Reading the interface of a minibinder against a Ni/Fe hydrogenase

The target, a Ni/Fe hydrogenase from Bacteroidota or possibly one domain of it: MQKLPQILIYGYGNPGRQDDGLGNHFVEMAKEWAAEQGLKNIAFDSNYQLNIEDAAEIADKDIVIFVDASLEEIDSFVLDEITPDAKVEFSMHAVSASYVVHLCKEIYPHCPAAWLLHLKGYEWEFREGLTEKALVNCQKAFEHLKPILLNPQQLLDYPQTH

The starting binder, 83 residues long: GLTPKERAELEAQVAETRKQMRTNLLKLLPLVRELKRVEEAAGGGGAFADEIAELRRQIEEIYAILAPLVATLRAIKDIIANN

The two are predicted to dock like this:
């Protein structure tokens, strides 16, 4: 049996702004589940935002799944493959997941297959507490992701071309 | 569990480790870009062999600094998460 791909699940956002904490919450759920399953090939991280040094953290992984809350008109969640993008979109002290992946490809001989899990959020006020609708979406995304995490080869089979 | 003080100390270590990762990555980036430029100028030939070898040595040295920093970051994050 071949060695399982090494996966990093990296959730980001501000838990102090209601549904902007969805990425952090997803990581907590996934970590608990992975421990219950005895999965040893999945690492977890969470942060307020992405930074350029994250390119170093992802470099030794086969797969990275970034998890973020979304304001967009999507149904529950979307899992998209990240296309590295040299076109930089900065928001204060943050970088995009596409730029982190681009930087990783520029400076390391290896770069993981990269995915972004978008979780639909609804309320963004300065207070803690995920909305009930956002929690449902997070759970739906998690149920979708579980069988993929148990057979992660399919996340590696997508082309890395432009 | 962790006391509030112990948690704050570990979080400060995370911040310091990430700062060191950022510092070394910023040193690495111009070296990788210079190596690419010099390799393109060589056109696949043997020109600039000594300069290419020195750039590769410096790049490998910084990879060797970054790898244990990432491992340290993960170890500290695991302590925080499990307590």
């Amino acid at each position: 049996m071949q060695k399982l791909p090494q996966i990093l699940i990296y959730g980001y956002g501000n838990p102090g702004r209601q549904d902007d904490g969805l990425g952090n919450h997803f990581v907590e759920m996934a970590k608990e589940w992975a421990a219950e399953q005895g999965l040893k090939n999945i690492a977890f991280d969470s942060n307020y935002q992405l930074n350029i040094e994250d390119a170093a953290e992802i470099a030794d992984k086969d797969i990275v799944i970034f998890v973020d809350a979304s304001l967009e008109e999507i149904d529950s969640f979307v899992l998209d493959e990240i296309t590295p993008d040299a076109k930089v979109e900065f928001s204060m002290h943050a970088v995009s997941a596409s730029y982190v992946v681009h930087l990783c490809k520029e400076i390391y001989p290896h770069c993981p297959a990269a995915w972004l899990l978008h979780l639909k959020g609804y309320e963004w006020e300065f207070r803690e507490g995920l909305t009930e609708k956002a929690l449902v979406n997070c759970q739906k995304a998690f149920e979708h992701l579980k069988p993929i995490l148990l057979n992660p080869q399919q996340l590696l089979d997508y082309p890395q071309t432009h | 569990g962790l006391t509030p003080k112990e948690r704050a100390e570990l979080e400060a270590q995370v911040a310091e480790t990430r700062k060191q990762m950022r510092t070394n990555l910023l040193k690495l980036l111009p070296l990788v870009r210079e190596l690419k430029r010099v390799e393109e100028a060589a056109g696949g030939g043997g020109a600039f062999a000594d300069e290419i070898a020195e750039l590769r040595r410096q790049i490998e040295e910084i990879y060797a600094i970054l790898a244990p920093l990432v491992a340290t970051l993960r170890a500290i994050k695991d302590i925080i998460a499990n307590n």

The site combines a greasy patch (target I52, A55, A56, L103, I107, Y108 and P109) with many acids (target D45, E53, D54, E57, D60 and E106). The binder lays two helices across it. Nothing here is measured: every structure and outcome is a computed prediction. Each variant is built on and compared with the reference, the best design so far. Replacements are always in the binder.

1. Suppose Y63M were present. Would the binder be predicted to bind more poorly? Result: No, about as well as before. On helix 2, Y63 hydrogen-bonds to the backbone of target I107 and rests against Y108 and P109. Methionine gives up that bond but lies against I107 and Y108, so greasy contact may suffice. The starting design remains the reference.

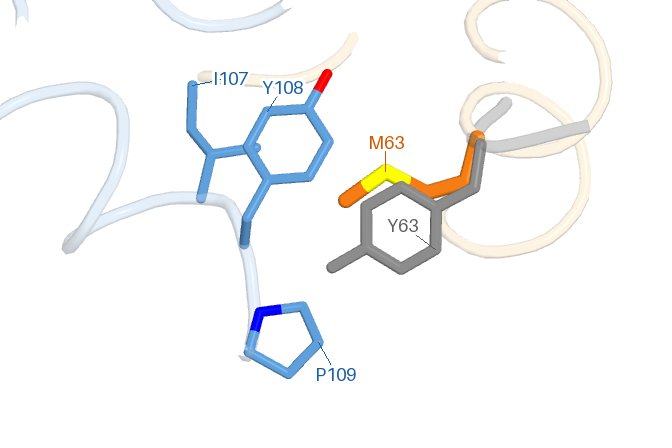
Y63M beside target I107, Y108 and P109, with the old side chain gray, the new one orange and target residues blue. In every panel, a dashed line is a polar contact in that particular model; only those that persist from model to model count as bonds in the text.

2. L29R+R74D: keep or toss, going by predicted binding? Result: Toss; it worsens sharply. On helix 1, L29 nestles against target L103, E106 and I107, while R74 on helix 2 pairs with target D60. The variant docks differently, with R29 against E53 and D74 making no lasting contact. A charge in the greasy patch and an acid near acids are both plausible culprits.

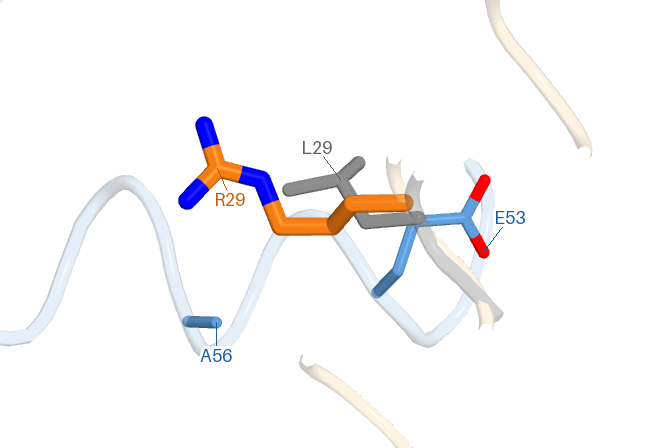
L29R near target E53 and A56, with the old binder superimposed on the new pose.

3. Up, down or flat: how does L28M affect predicted binding? Result: Flat. Leucine and methionine at this helix 1 position both lean on target I107, and a flexible, greasy chain of similar size seems to do the same job. The reference keeps L28.

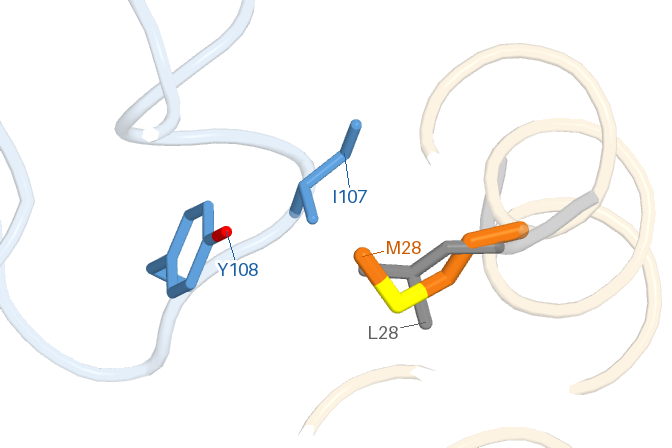
L28M with target I107 and Y108.

4. Is M21R expected to enhance or reduce affinity? Result: Expected to reduce it greatly. M21, on helix 1, lies against target E53. Arginine adds a hydrogen bond to that residue's backbone, contact with A56 and a salt bridge to D54, while binder R18 loses its bridge to E57. The contacts do not explain so large a drop, and M21 stays.

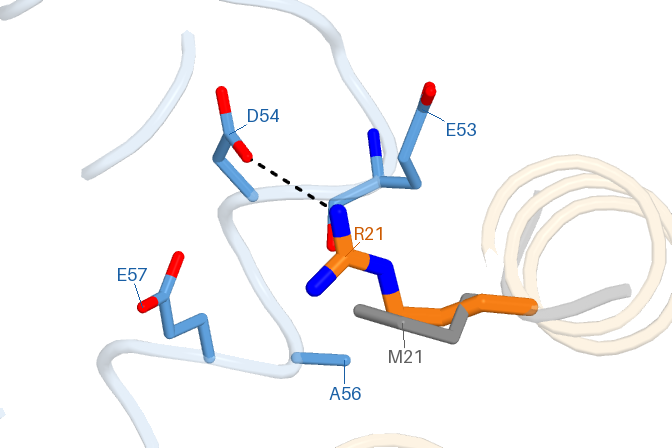
M21R among target E53, D54, A56 and E57.

5. What would you expect from V70I? Result: Expect weaker binding. V70, on helix 2, fits against target A56 and E57. Isoleucine holds only A56, and binder M21 loses touch with E53, although L25 gains I52. The extra carbon may be too much for a snug spot, so valine stays.

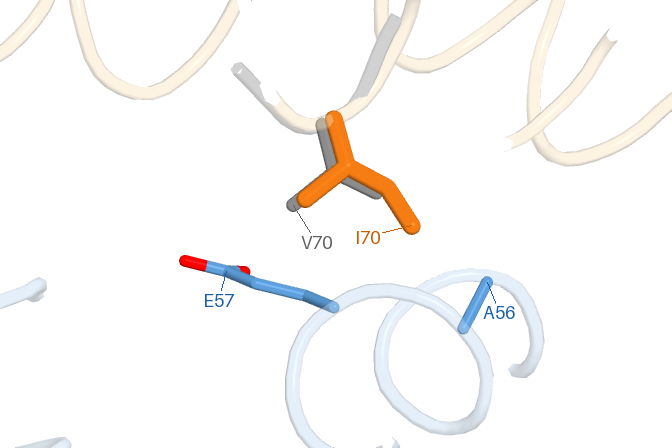
V70I facing target A56 and E57.

6. True or false: R22Q+L66H would cost the binder some predicted binding. Result: True, a great deal. On helix 1, Q22 trades arginine's salt bridge with target E53 for a hydrogen bond. On helix 2, L66 only grazes target A56 and Y108, whereas H66 presses on both and hydrogen-bonds to Y108; binder L25 and V70 lose A56. Either the lost charge or a polar ring in the patch could be responsible. Neither replacement is kept.

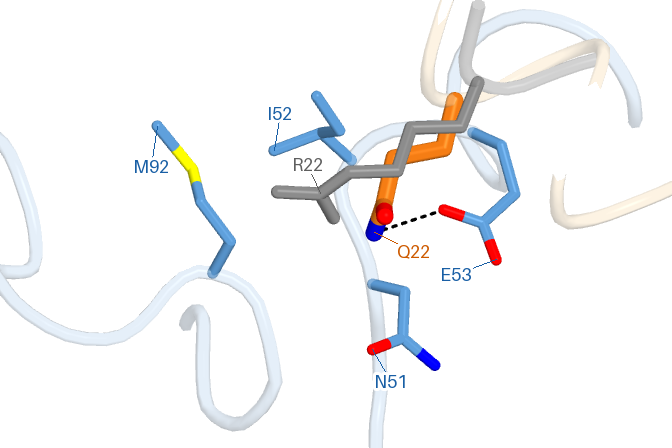
R22Q with target N51, I52, E53 and M92.

7. Suppose P30G+I62T were present. Would modelled binding be poorer? Result: No, better. Neither position 30 on helix 1 nor position 62 on helix 2 holds a steady target contact, before or after. Yet binder L25 gains target I52 and A55, and L28 gains Y108. Removing a proline may let helix 1 settle, though the two replacements cannot be credited separately. This variant becomes the reference.

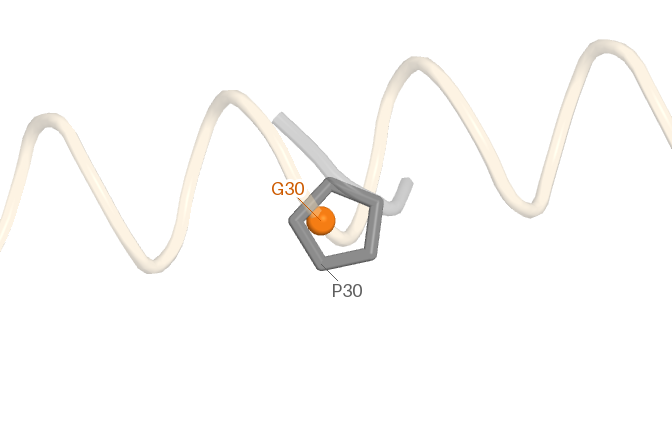
P30G, with no target residue close enough to draw.

8. L73V: keep or toss, going by predicted binding? Result: Either; it is about the same. L73, on helix 2, only brushes target E57, and the shorter valine makes no lasting contact. Leucine apparently has little to lose here, and the reference is unchanged.

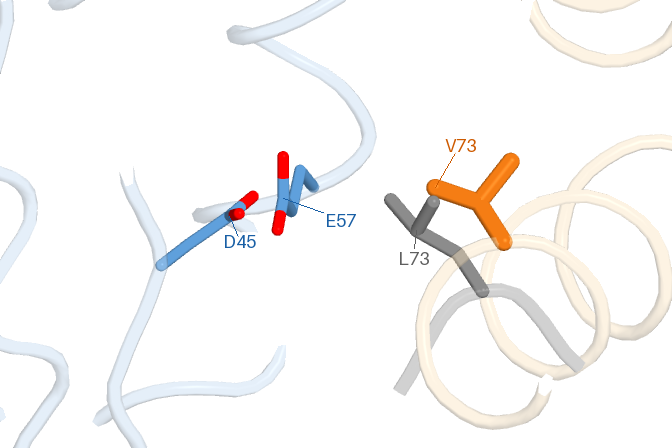
L73V near target D45 and E57.

9. Up, down or flat: what does R33Q+R74K do to predicted binding? Result: Down. On helix 1, Q33 loses arginine's salt bridge to target E106, which binder K36 takes up. K74 gives up the bridge to target D60 and a hydrogen bond to the E57 backbone, and merely skims A43. Either replacement could contribute, and both are dropped.

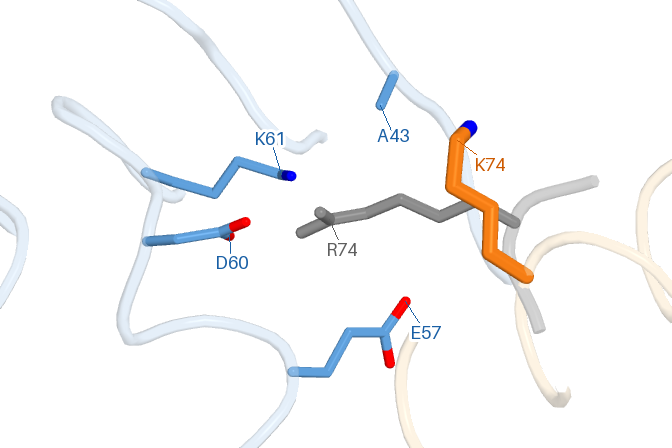
R74K with target A43, E57, D60 and K61.

10. Is L26P expected to enhance or reduce affinity? Result: Expected to reduce it severely. L26 rests on target I52, but with proline the binder cannot be placed reliably on the target. Proline lacks the backbone NH that a helix uses for hydrogen bonding, so it probably distorts helix 1 amid its contact residues. L26 stays.

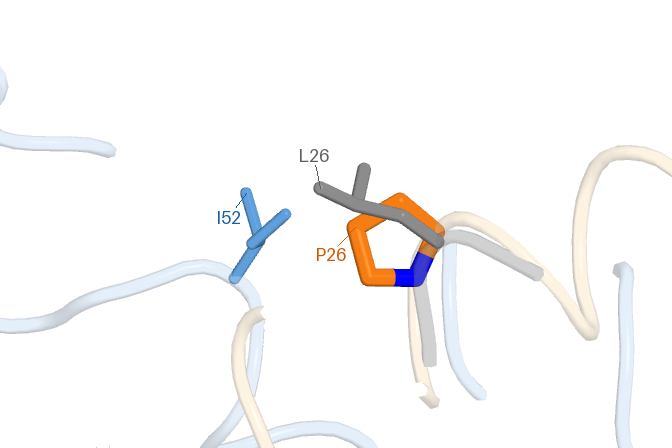
L26P and target I52, with the variant superimposed on the earlier design's pose.

11. What would you expect from R33K+K77E? Result: Expect much weaker binding. K33 scarcely reaches target E106; binder K36 again takes over the bridge, and L29 loses contact with E106. On helix 2, K77 pairs with target D45 and hydrogen-bonds to the S46 backbone, whereas E77 puts a negative charge near D45 and E57. Repulsion is a likely contributor, though it is not tested alone. The pair is discarded.

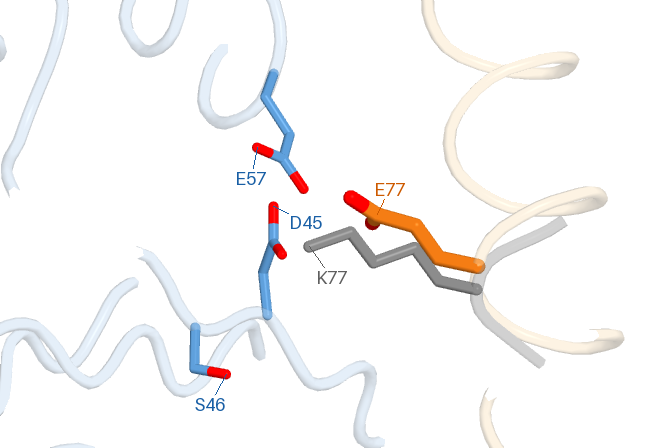
K77E beside target D45, S46 and E57.

12. True or false: G30A would cost the binder some predicted binding. Result: False; it is retained. Neither residue makes steady contact with the target. Alanine usually suits a helix better than glycine, but that brings no evident benefit here, and G30 stays.

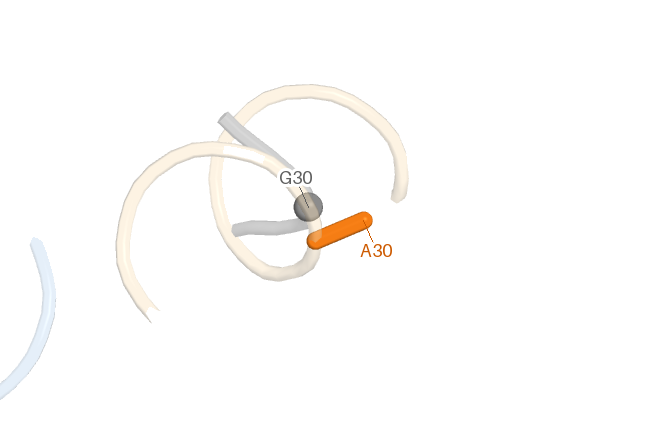
G30A, with no target residue near enough to show.

13. Suppose R74G were present. Would predicted binding be poorer? Result: No, about as good as before. Glycine loses the bridge to target D60 and the bond to the E57 backbone, but also removes a positive charge from beside target K61, which may offset the loss. Losing these contacts therefore seems insufficient to explain variants 2 and 9. The reference keeps R74.

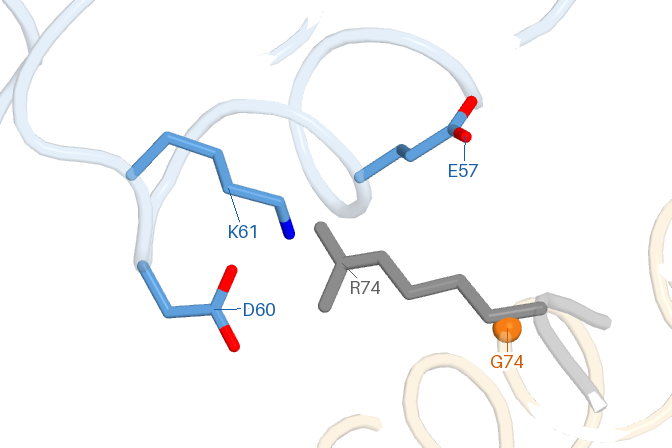
R74G with target E57, D60 and K61.

14. L26M: keep or toss, going by predicted binding? Result: Either; it barely changes. Methionine covers target I52 as leucine does, though binder V32 slips off I107. Unlike proline, it is comfortable in a helix, which probably explains the tolerance. L26 is retained.

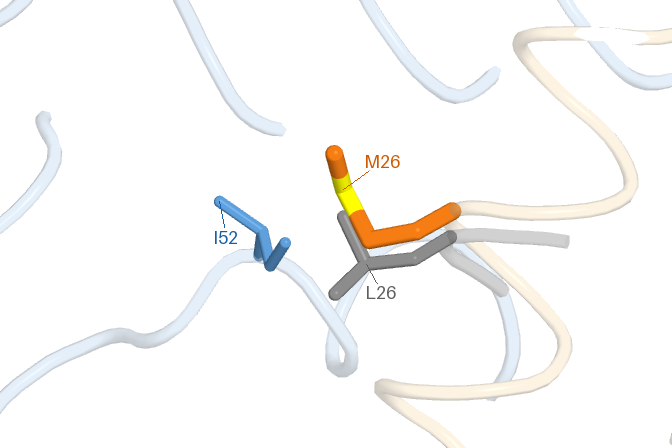
L26M against target I52.

15. Up, down or flat: how does L73Y affect predicted binding? Result: Up. Where leucine only brushes target E57, tyrosine lies against D45 and E57 and hydrogen-bonds to D45 and N47. Binder K77 also gains a bond to N47, and N82 one to target K31, while L28 leaves Y108 and V32 leaves I107. A long ring with a hydroxyl tip seems to reach polar partners that leucine and valine cannot. This is the new reference.

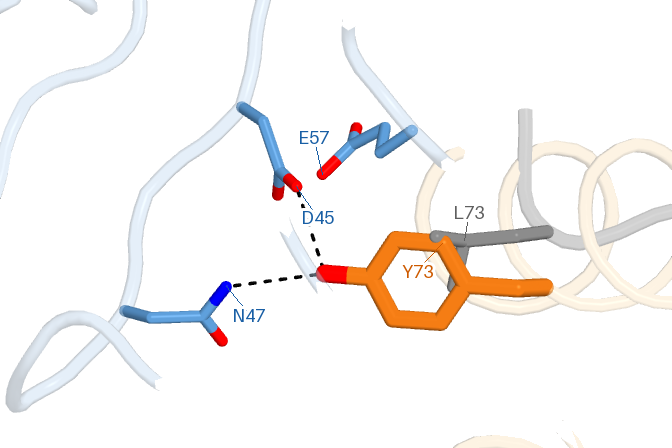
L73Y with target D45, N47 and E57.

16. Is A81S expected to enhance or reduce affinity? Result: Expected to do neither. Near the end of helix 2, A81 hardly meets target K31, and serine forms a hydrogen bond with it. A bond at the rim probably gains little over bonding to water. A81 stays.

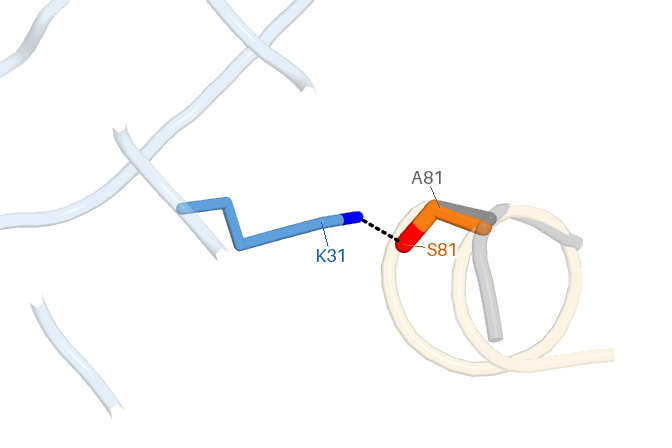
A81S next to target K31.

17. What would you expect from L28F? Result: Expect weaker binding. Phenylalanine keeps target I107 and adds Y108, but binder Y63 loses P109 and its bond to the I107 backbone. Since Y63M gives up those contacts without a predicted penalty, they are unlikely to be the whole explanation. The rigid ring may crowd a space that leucine and methionine fit, and it is not kept.

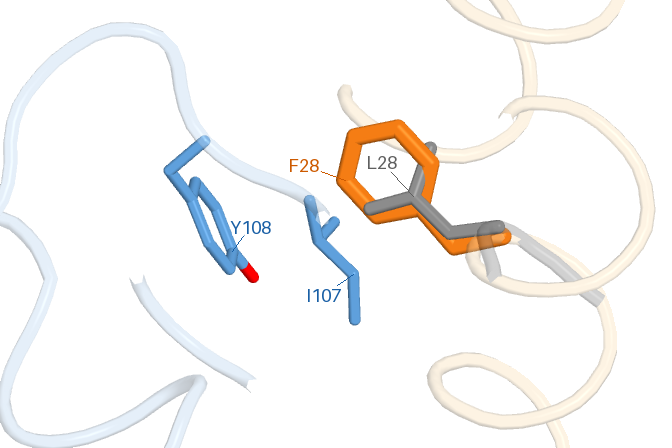
L28F beside target I107 and Y108.

The best design overall is variant 15, carrying P30G+I62T+L73Y. It is predicted to bind better than the start, with a confidently modelled interface.

Its sequence: GLTPKERAELEAQVAETRKQMRTNLLKLLGLVRELKRVEEAAGGGGAFADEIAELRRQIEETYAILAPLVATYRAIKDIIANN

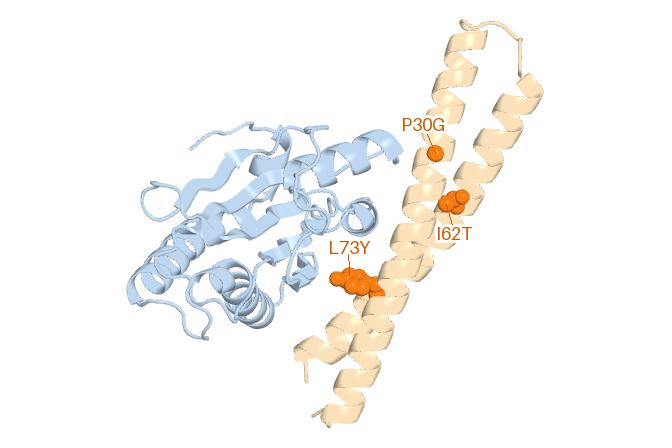
The whole final complex, with the target pale blue, the binder pale orange and side chains that differ from the start as orange spheres.

The predictions favor a greasy helix 1 face, with binder L25, L26, L28 and L29 covering target I52, A55, A56, L103 and I107. Methionine also serves at 26, 28 or 63, and is preferred to arginine at 21. On helix 2, they favor a compact valine at 70 against target A56 and E57, and a tyrosine at 73 reaching D45 and N47.

Around this core, the favored design meets target acids with positive side chains: binder R18 and R22 at E53, R33 at E106 and K77 at D45. The evidence for 22, 33 and 77 comes only from paired replacements, and R18 is untested. R74 appears dispensable.

The predictions argue against proline at 26 and extra bulk at 28 or 70, and less certainly against proline at 30, charge at 29, histidine at 66 and acids facing the target's acids. Added contacts alone do not ensure better predicted binding.